# Replacements in a nanobody against a Bacteroidales ribonuclease P protein

The nanobody covered a stretch of β-sheet, with adjoining helices and loops, on the ribonuclease P protein component from Bacteroidales. This surface mixed hydrophobic side chains with serines and arginines.

Target sequence: MANTLHKSERLDKKKVIEKMFSGGSRSFSVFPLRVVYLPVEEMEAPASILISVSKRRFKRAVKRNRVKRQIREAYRMNKHELLHVLEEKQCRLAIAFIYLSDQLVASSLVEERIKTALARIAENL

Starting nanobody (VHH): QLQLVESGGGLVQAGGSMRLSCAASRNVDDYFMGWHRQAPGKQRELVAKIFDHFTSYADSVKGRFTISRDNTKNTVYLQMNSLKVEDTAVYYCAATDSDINKTYWGQGTQVTVSS

Co-folded model of the target and the binder:
């Protein structure tokens, strides 16, 4: 179960998403990703994620879904240290990963950038 | 330096529509883009924000205003429908780079809604 991504880890609450983009969140870039995160009061999982690859980047769904899979796999494999820190600090986070490139990149690059992003979040908790 | 230029303001009757444009001097994909407004004698207030396709709105404009962007033109829009006299203000485009905690502002464009 260590590398699963449960339904409770999916960020789909519209009010939380609206709040993330209304000015109360923290954000940074680790190209090709923009990372936005917001503490939430109550949530089943310590973190929930949203992955966004817009039609502005890739008109074809196959490419968007490929990028989403790359990001999801990278998160799933590398989330555990962040989740441990969140549990210890009794924090809950909503996190958005937003793809900023018009080009596909290697899965190894996506994983490196996700690892960097998750470490930065943990360091600033 | 990032420069922002608003256009599209003017005089409109209540109930009417107007679209504001904000042209950026370079790519703004990594910025939080927004519209603010300042009515006479009031403080500047946030109207709408957009990052990528994510949007948020002040309660006073929800359902009437729509923020959008055209990634090929480095331009952000504010479509204003069902305009009210209380929407009269100078409207400012803003771009925020939260990595350096800096906000760039346009010069503003006047919107006047007459009854």
């Amino acid at each position: 179960m260590a590398n699963t991504l449960h339904k409770s880890e999916r960020l789909d609450k519209k009010k939380v998403i609206e709040k993330m983009f209304s000015g109360g969140s923290r954000s940074f870039s680790v190209f090709p990703l923009r990372v936005v995160y917001l503490p939430v009061e109550e949530m089943e999982a310590p973190a929930s994620i949203l992955i966004s690859v817009s039609k502005r980047r890739f008109k074809r769904a196959v490419k968007r879904n490929r990028v989403k899979r790359q990001i999801r796999e990278a998160y799933r494999m590398n989330k555990h240290e962040l989740l441990h820190v969140l549990e210890e600090k009794q924090c809950r986070l909503a996190i958005a990963f937003i793809y900023l490139s018009d080009q596909l990149v290697a899965s190894s690059l996506v994983e490196e950038r996700i690892k960097t992003a998750l470490a930065r979040i943990a360091e600033n908790l | 330096q990032l420069q922002l230029v608003e256009s599209g303001g003017g005089l409109v009757q209540a109930g009417g529509s107007m679209r504001l444009s904000c042209a950026a001097s370079r790519n703004v994909d990594d910025y939080f883009m927004g519209w603010h407004r300042q009515a006479p004698g009031k403080q500047r207030e946030l109207v709408a924000k957009i990052f990528d396709h994510f949007t948020s709105y002040a309660d006073s404009v929800k359902g009437r205003f729509t923020i959008s962007r055209d990634n090929t033109k480095n331009t952000v829009y504010l479509q204003m429908n069902s305009l009210k006299v209380e929407d009269t203000a100078v409207y400012y485009c803003a771009a925020t780079d939260s990595d350096i905690n800096k906000t760039y502002w346009g010069q503003g464009t006047q919107v006047t809604v007459s009854s």

All structures and binding outcomes came from computation, and none was measured. Residues were numbered sequentially along each chain, not by an antibody scheme. Each variant was made from the best design so far, termed the current lead.

## H53E

The H53E variant was predicted to bind more strongly than the starting design. In CDR2, histidine had only grazed target S52, whereas glutamate formed a hydrogen bond with it, suggesting that a carboxylate suited this polar spot. H53E was carried forward.

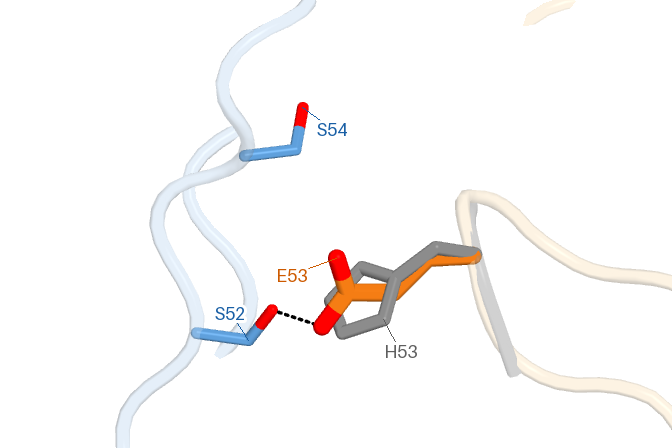
H53E beside target S52 and S54, with the old side chain gray, the new one orange and target residues blue. Dashes in these pictures mark polar contacts in a single prediction; the description keeps to bonds found in a majority of the models.

## S98G

Set against the current lead, S98G was a stronger binder in the model. This CDR3 serine had hydrogen-bonded to target S27 and R34. Glycine made little contact with either, but binder D30 gained a salt bridge to target R34, perhaps because the arginine had been freed. S98G was retained.

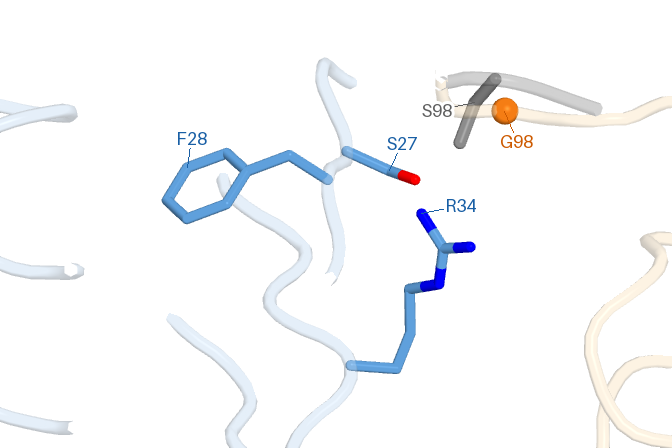
S98G with target S27, F28 and R34.

## N101G

Given N101G, the variant was expected to fall far short of the current lead. Neither residue at this CDR3 position contacted the target steadily, so local contacts offered no explanation. Elsewhere, binder K49 lost its packing against target S22, and binder K62 its salt bridge to target E18. Asparagine was kept.

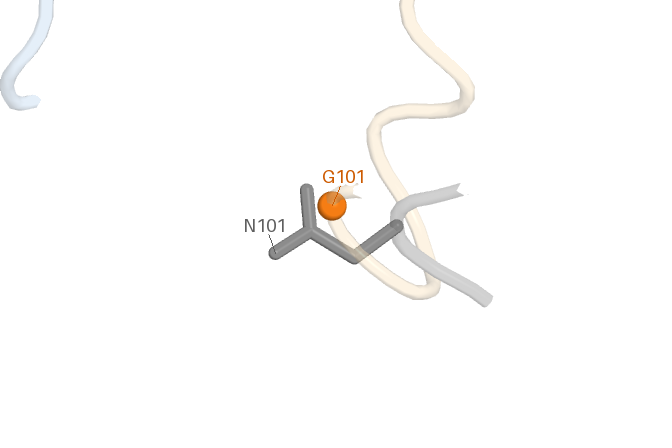
N101G, with no target residue near enough to be drawn.

## D29N+D99K

Computationally, D29N+D99K bound much less favorably than the current lead. In CDR1, binder N29 retained contact with target R56, but the salt bridges to R56 and R57 were gone. In CDR3, K99 lay against target F31, giving up aspartate's hydrogen bonds to target S29 and salt bridge to R34, and the pose shifted. Making the binder more positive near arginines may have been costly, although neither replacement was isolated. Both were discarded.

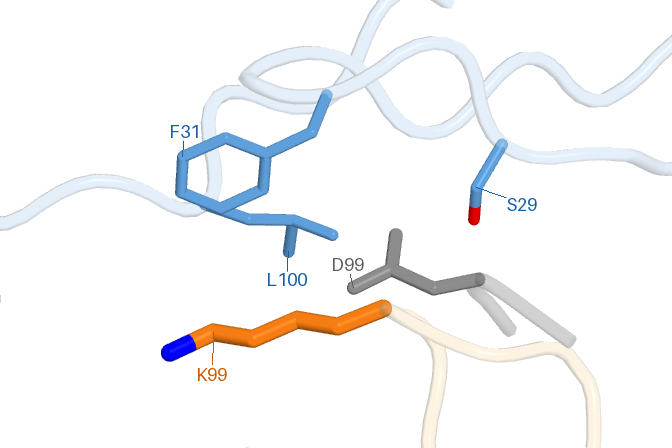
D99K with target S29, F31 and L100, the old binder superposed on the new pose.

## F32S+G98H

F32S+G98H was predicted to bind far more weakly than the current lead. Binder F32 in CDR1 had rested against target F21 and S27, while G98 had skimmed target S27 and R34. The variant could not be placed reliably, leaving its contacts unknown. Loss of the ring, crowding by histidine or both could have been responsible, and neither replacement was kept.

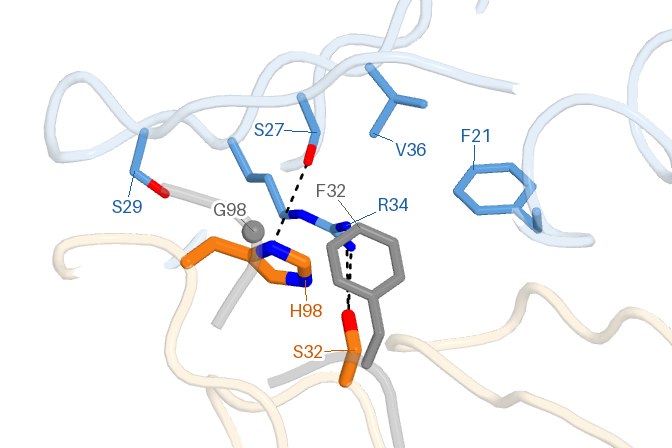
F32S+G98H with target F21, S27, S29, R34 and V36.

## D52Y+S56Y

Relative to the current lead, D52Y+S56Y was a stronger predicted binder. In CDR2, Y52 gave up aspartate's salt bridge to target R56 and extended its packing from target I98 to L100 as well. Binder Y56 stayed against target S22 but lost serine's hydrogen bond to the F21 backbone. Binder D30 and L46 gained contacts, while D29 lost its salt bridges. Added nonpolar contact plausibly outweighed the polar losses, and the pair was carried forward together.

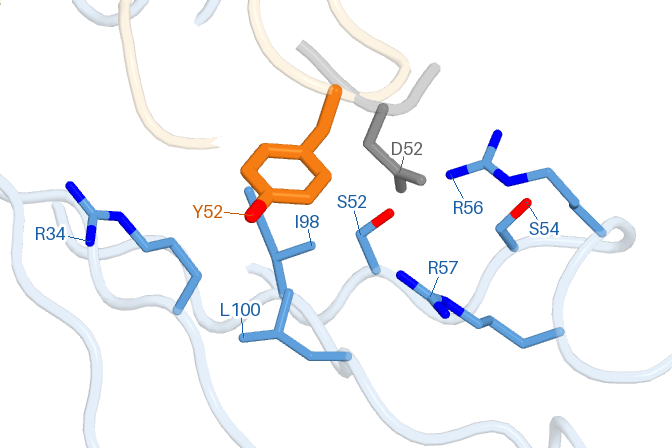
D52Y with target R34, R56, R57, I98 and L100.

## F51W+G98Q

With F51W+G98Q, binding was expected to fall well below that of the current lead. In CDR2, W51 kept phenylalanine's contacts with target F21 and V36 and reached S27, but lost R34 and I98. Binder Q98 only brushed the target, where glycine had made backbone hydrogen bonds to target R26 and S27. Either change could have contributed, and both were dropped.

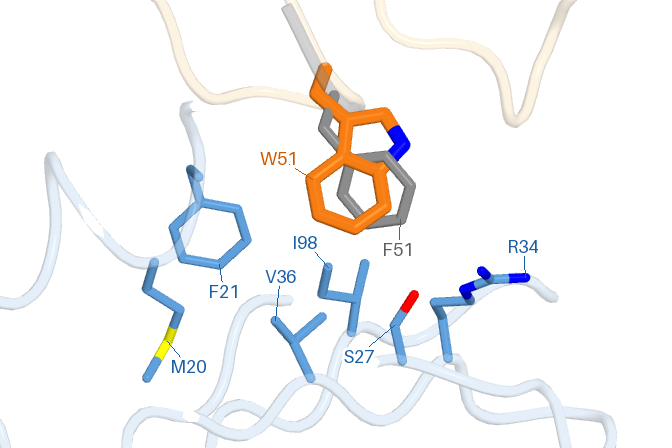
F51W with target F21, S27, R34, V36 and I98.

## Y52R+E53V

In the calculations, Y52R+E53V bound much less favorably than the current lead. Binder Y52 had covered target I98 and L100, and E53 had formed a hydrogen bond to target S54 and a salt bridge to R56. No dependable pose emerged for the variant. Adding a cation and removing an anion beside a basic loop may have been unfavorable. The lead was unchanged.

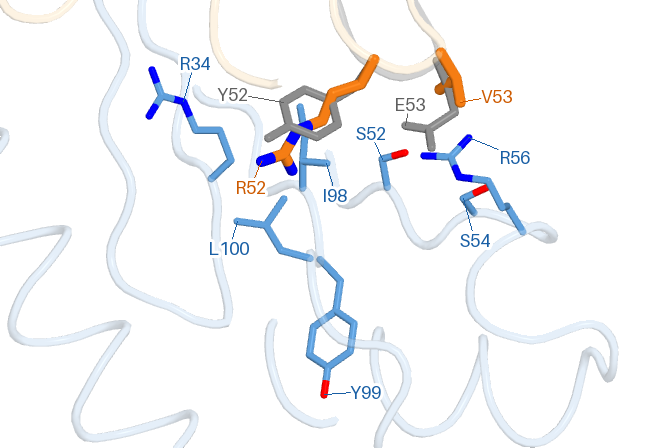
Y52R+E53V superposed on the earlier design's pose, with target S54, R56, I98 and L100.

## D99T

The D99T variant was predicted to bind about as strongly as the current lead. Aspartate had made backbone hydrogen bonds to target R26 and S27, contact with F28 and a salt bridge to R34. Threonine hydrogen-bonded only to the target S27 backbone, while binder E53 gained a bond to target S52. The salt bridge thus appeared dispensable here, but D99T was not adopted.

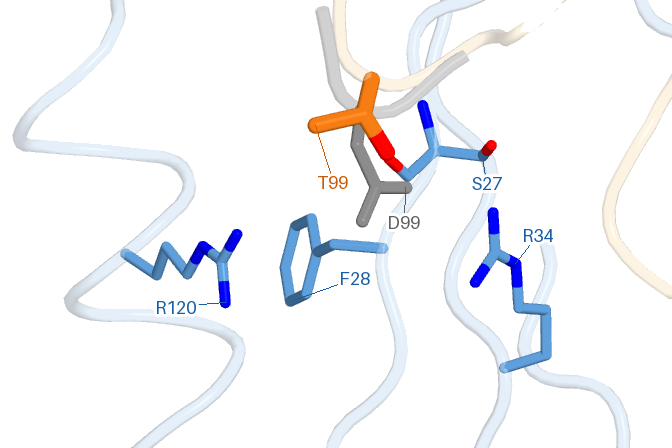
D99T with target S27, F28, R34 and R120.

## Y52W

Set against the current lead, Y52W was a far weaker binder in the model. Tryptophan still covered target I98 and L100 and also reached S54, R57 and Y99. However, binder D30 no longer lay against target R34, nor binder F51 against target V36. The larger ring may have unsettled its neighbors, and tyrosine stayed.

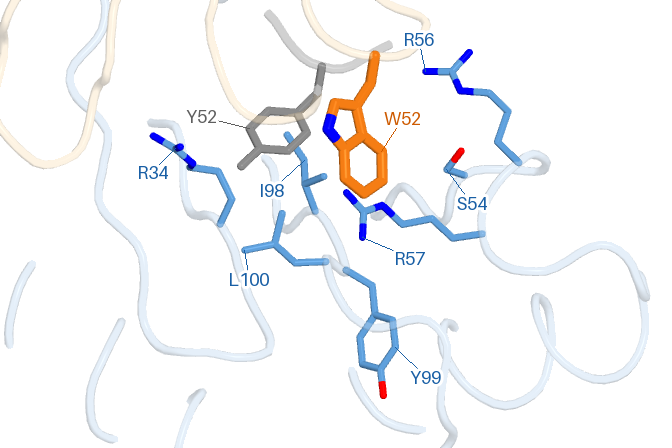
Y52W with target S54, R57, I98, Y99 and L100.

## K49S+G98Q

Given K49S+G98Q, the variant was expected to roughly equal the current lead. In CDR2, serine hydrogen-bonded to the backbone of target F21, where lysine had engaged S22. Binder Q98 exchanged glycine's backbone bonds for hydrogen bonds to target S27 and the S25 backbone. Glutamine therefore seemed tolerable, at least alongside K49S, but the pair was not carried forward.

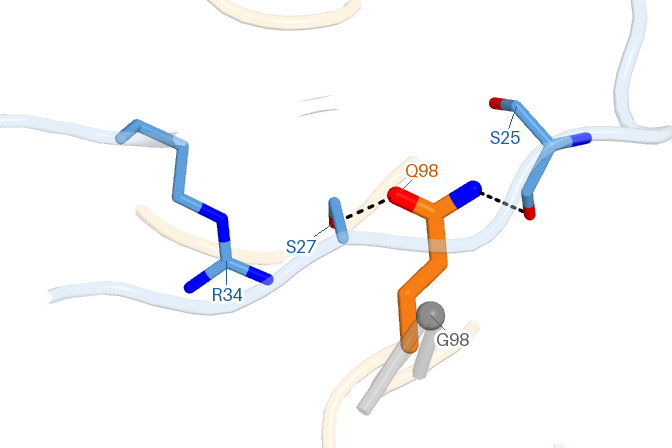
G98Q with target S25, S27 and R34.

## Y52R

Computationally, Y52R alone bound much less favorably than the current lead. Arginine replaced tyrosine's packing against target I98 and L100 with hydrogen bonds to target S52 and the Y99 backbone, and the pose moved. These polar contacts apparently could not substitute for the ring. The replacement, costly even without E53V, was rejected.

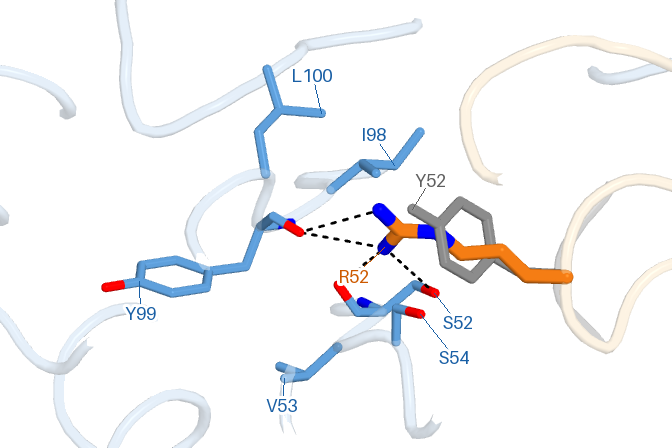
Y52R with target S52, I98, Y99 and L100, the old binder superposed on the new pose.

## F51M

F51M was predicted to bind more weakly than the current lead. Methionine remained against target F21 and V36 but lost R34 and I98, and some CDR3 backbone hydrogen bonds disappeared. Tryptophan had lost the same partners, suggesting that phenylalanine's shape best spanned this patch. Binder F51 was retained.

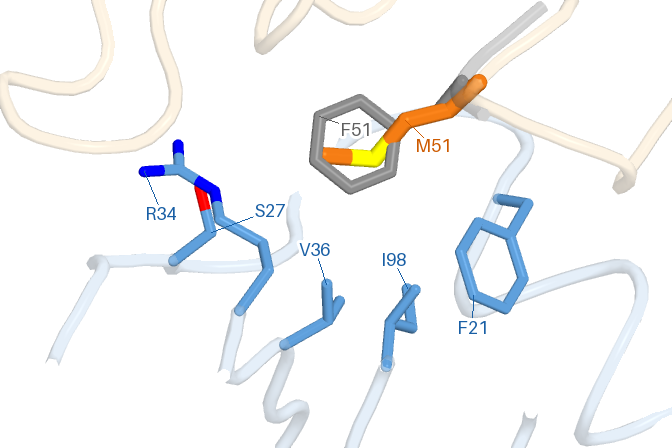
F51M with target F21, R34, V36 and I98.

## F54L

Compared with the current lead, F54L was a weaker predicted binder. This CDR2 phenylalanine had nestled among target F21, L50, S52 and I98, of which leucine reached only I98. The smaller side chain probably left the hydrophobic patch underfilled, and it was not adopted.

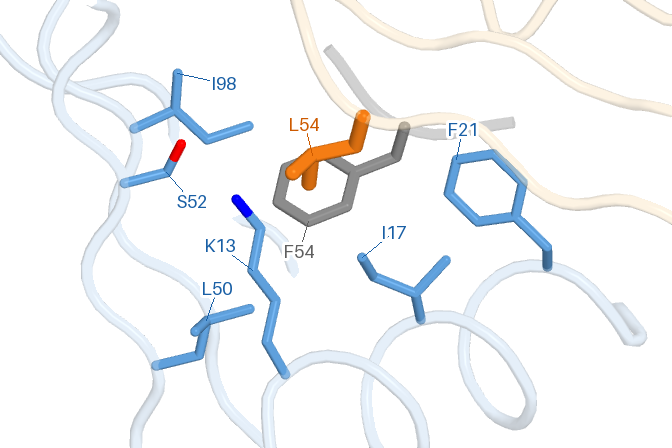
F54L with target F21, L50, S52 and I98.

## F54M

With F54M, the variant was expected to fall far short of the current lead. Methionine touched target I17 and I98 but, like leucine, lost F21, L50 and S52. Hydrophobicity alone seemed insufficient without a broad, rigid ring, and binder F54 stayed.

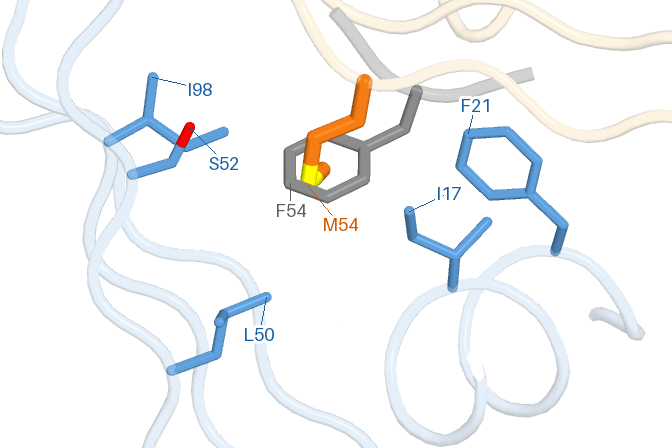
F54M with target I17, F21, L50, S52 and I98.

## D99E

In the calculations, D99E bound more favorably than the current lead. Glutamate preserved the backbone hydrogen bonds to target R26 and S27, lost contact with F28 and formed a salt bridge with R120 in place of R34. Its extra methylene probably brought this helical arginine within reach. D99E was carried forward.

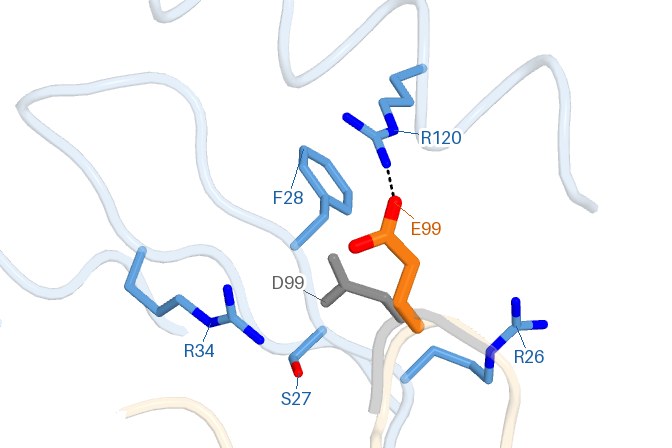
D99E with target R26, S27, F28, R34 and R120.

## Y52D

The Y52D reversion was predicted to bind far more weakly than the current lead. Aspartate formed salt bridges with target R56 and R57 and still touched I98, but lost tyrosine's packing against R34 and L100. Binder D30 also lost its salt bridge to target R34. Because binder Y56 remained, this variant isolated the value of Y52, which was kept.

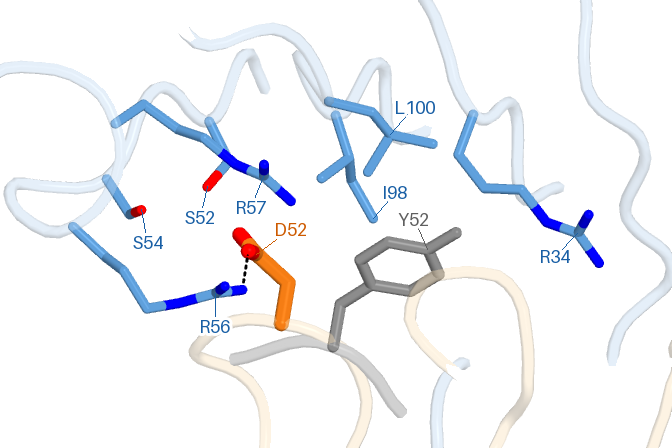
Y52D with target R34, R56, R57, I98 and L100.

## Final design and predicted preferences of the target

The best design carried D52Y+H53E+S56Y+S98G+D99E. It had a confidently modelled interface and was predicted to bind far more strongly than the starting nanobody.

Final sequence: QLQLVESGGGLVQAGGSMRLSCAASRNVDDYFMGWHRQAPGKQRELVAKIFYEFTYYADSVKGRFTISRDNTKNTVYLQMNSLKVEDTAVYYCAATDGEINKTYWGQGTQVTVSS

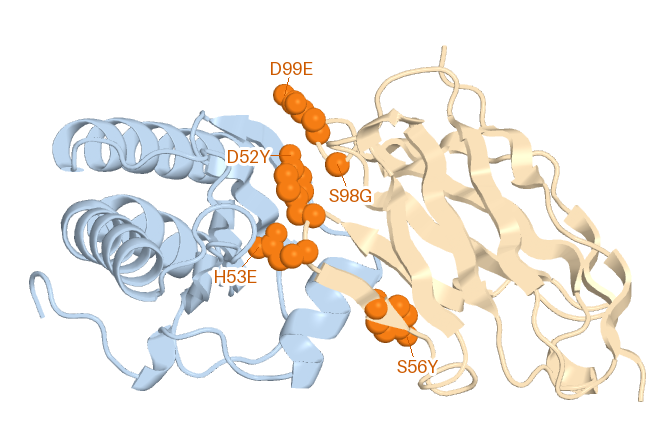
The final complex, with the target pale blue, the binder pale orange and side chains that differ from the start as orange spheres.

The predictions favored an aromatic CDR2 over target F21, V36, L50, I98 and L100, with phenylalanine at binder positions 51 and 54 and tyrosine at 52. Fit appeared to matter more than bulk or added salt bridges. Binder F32 and Y56 adjoined this core, although neither was tested alone.

Around the core, the predictions favored acidic side chains, with binder E53 bonding to target S52 and binder E99 to target R120, while the unvaried D30 paired with target R34. Glycine was preferred to serine at binder position 98, where the final CDR3 backbone hydrogen-bonded to target R26 and S27.

The predictions argued against methionine at binder position 51, leucine or methionine at 54, tryptophan or a charged residue at 52, and glycine at 101. Every variant that introduced lysine or arginine against this arginine-rich surface was also predicted to bind far more weakly.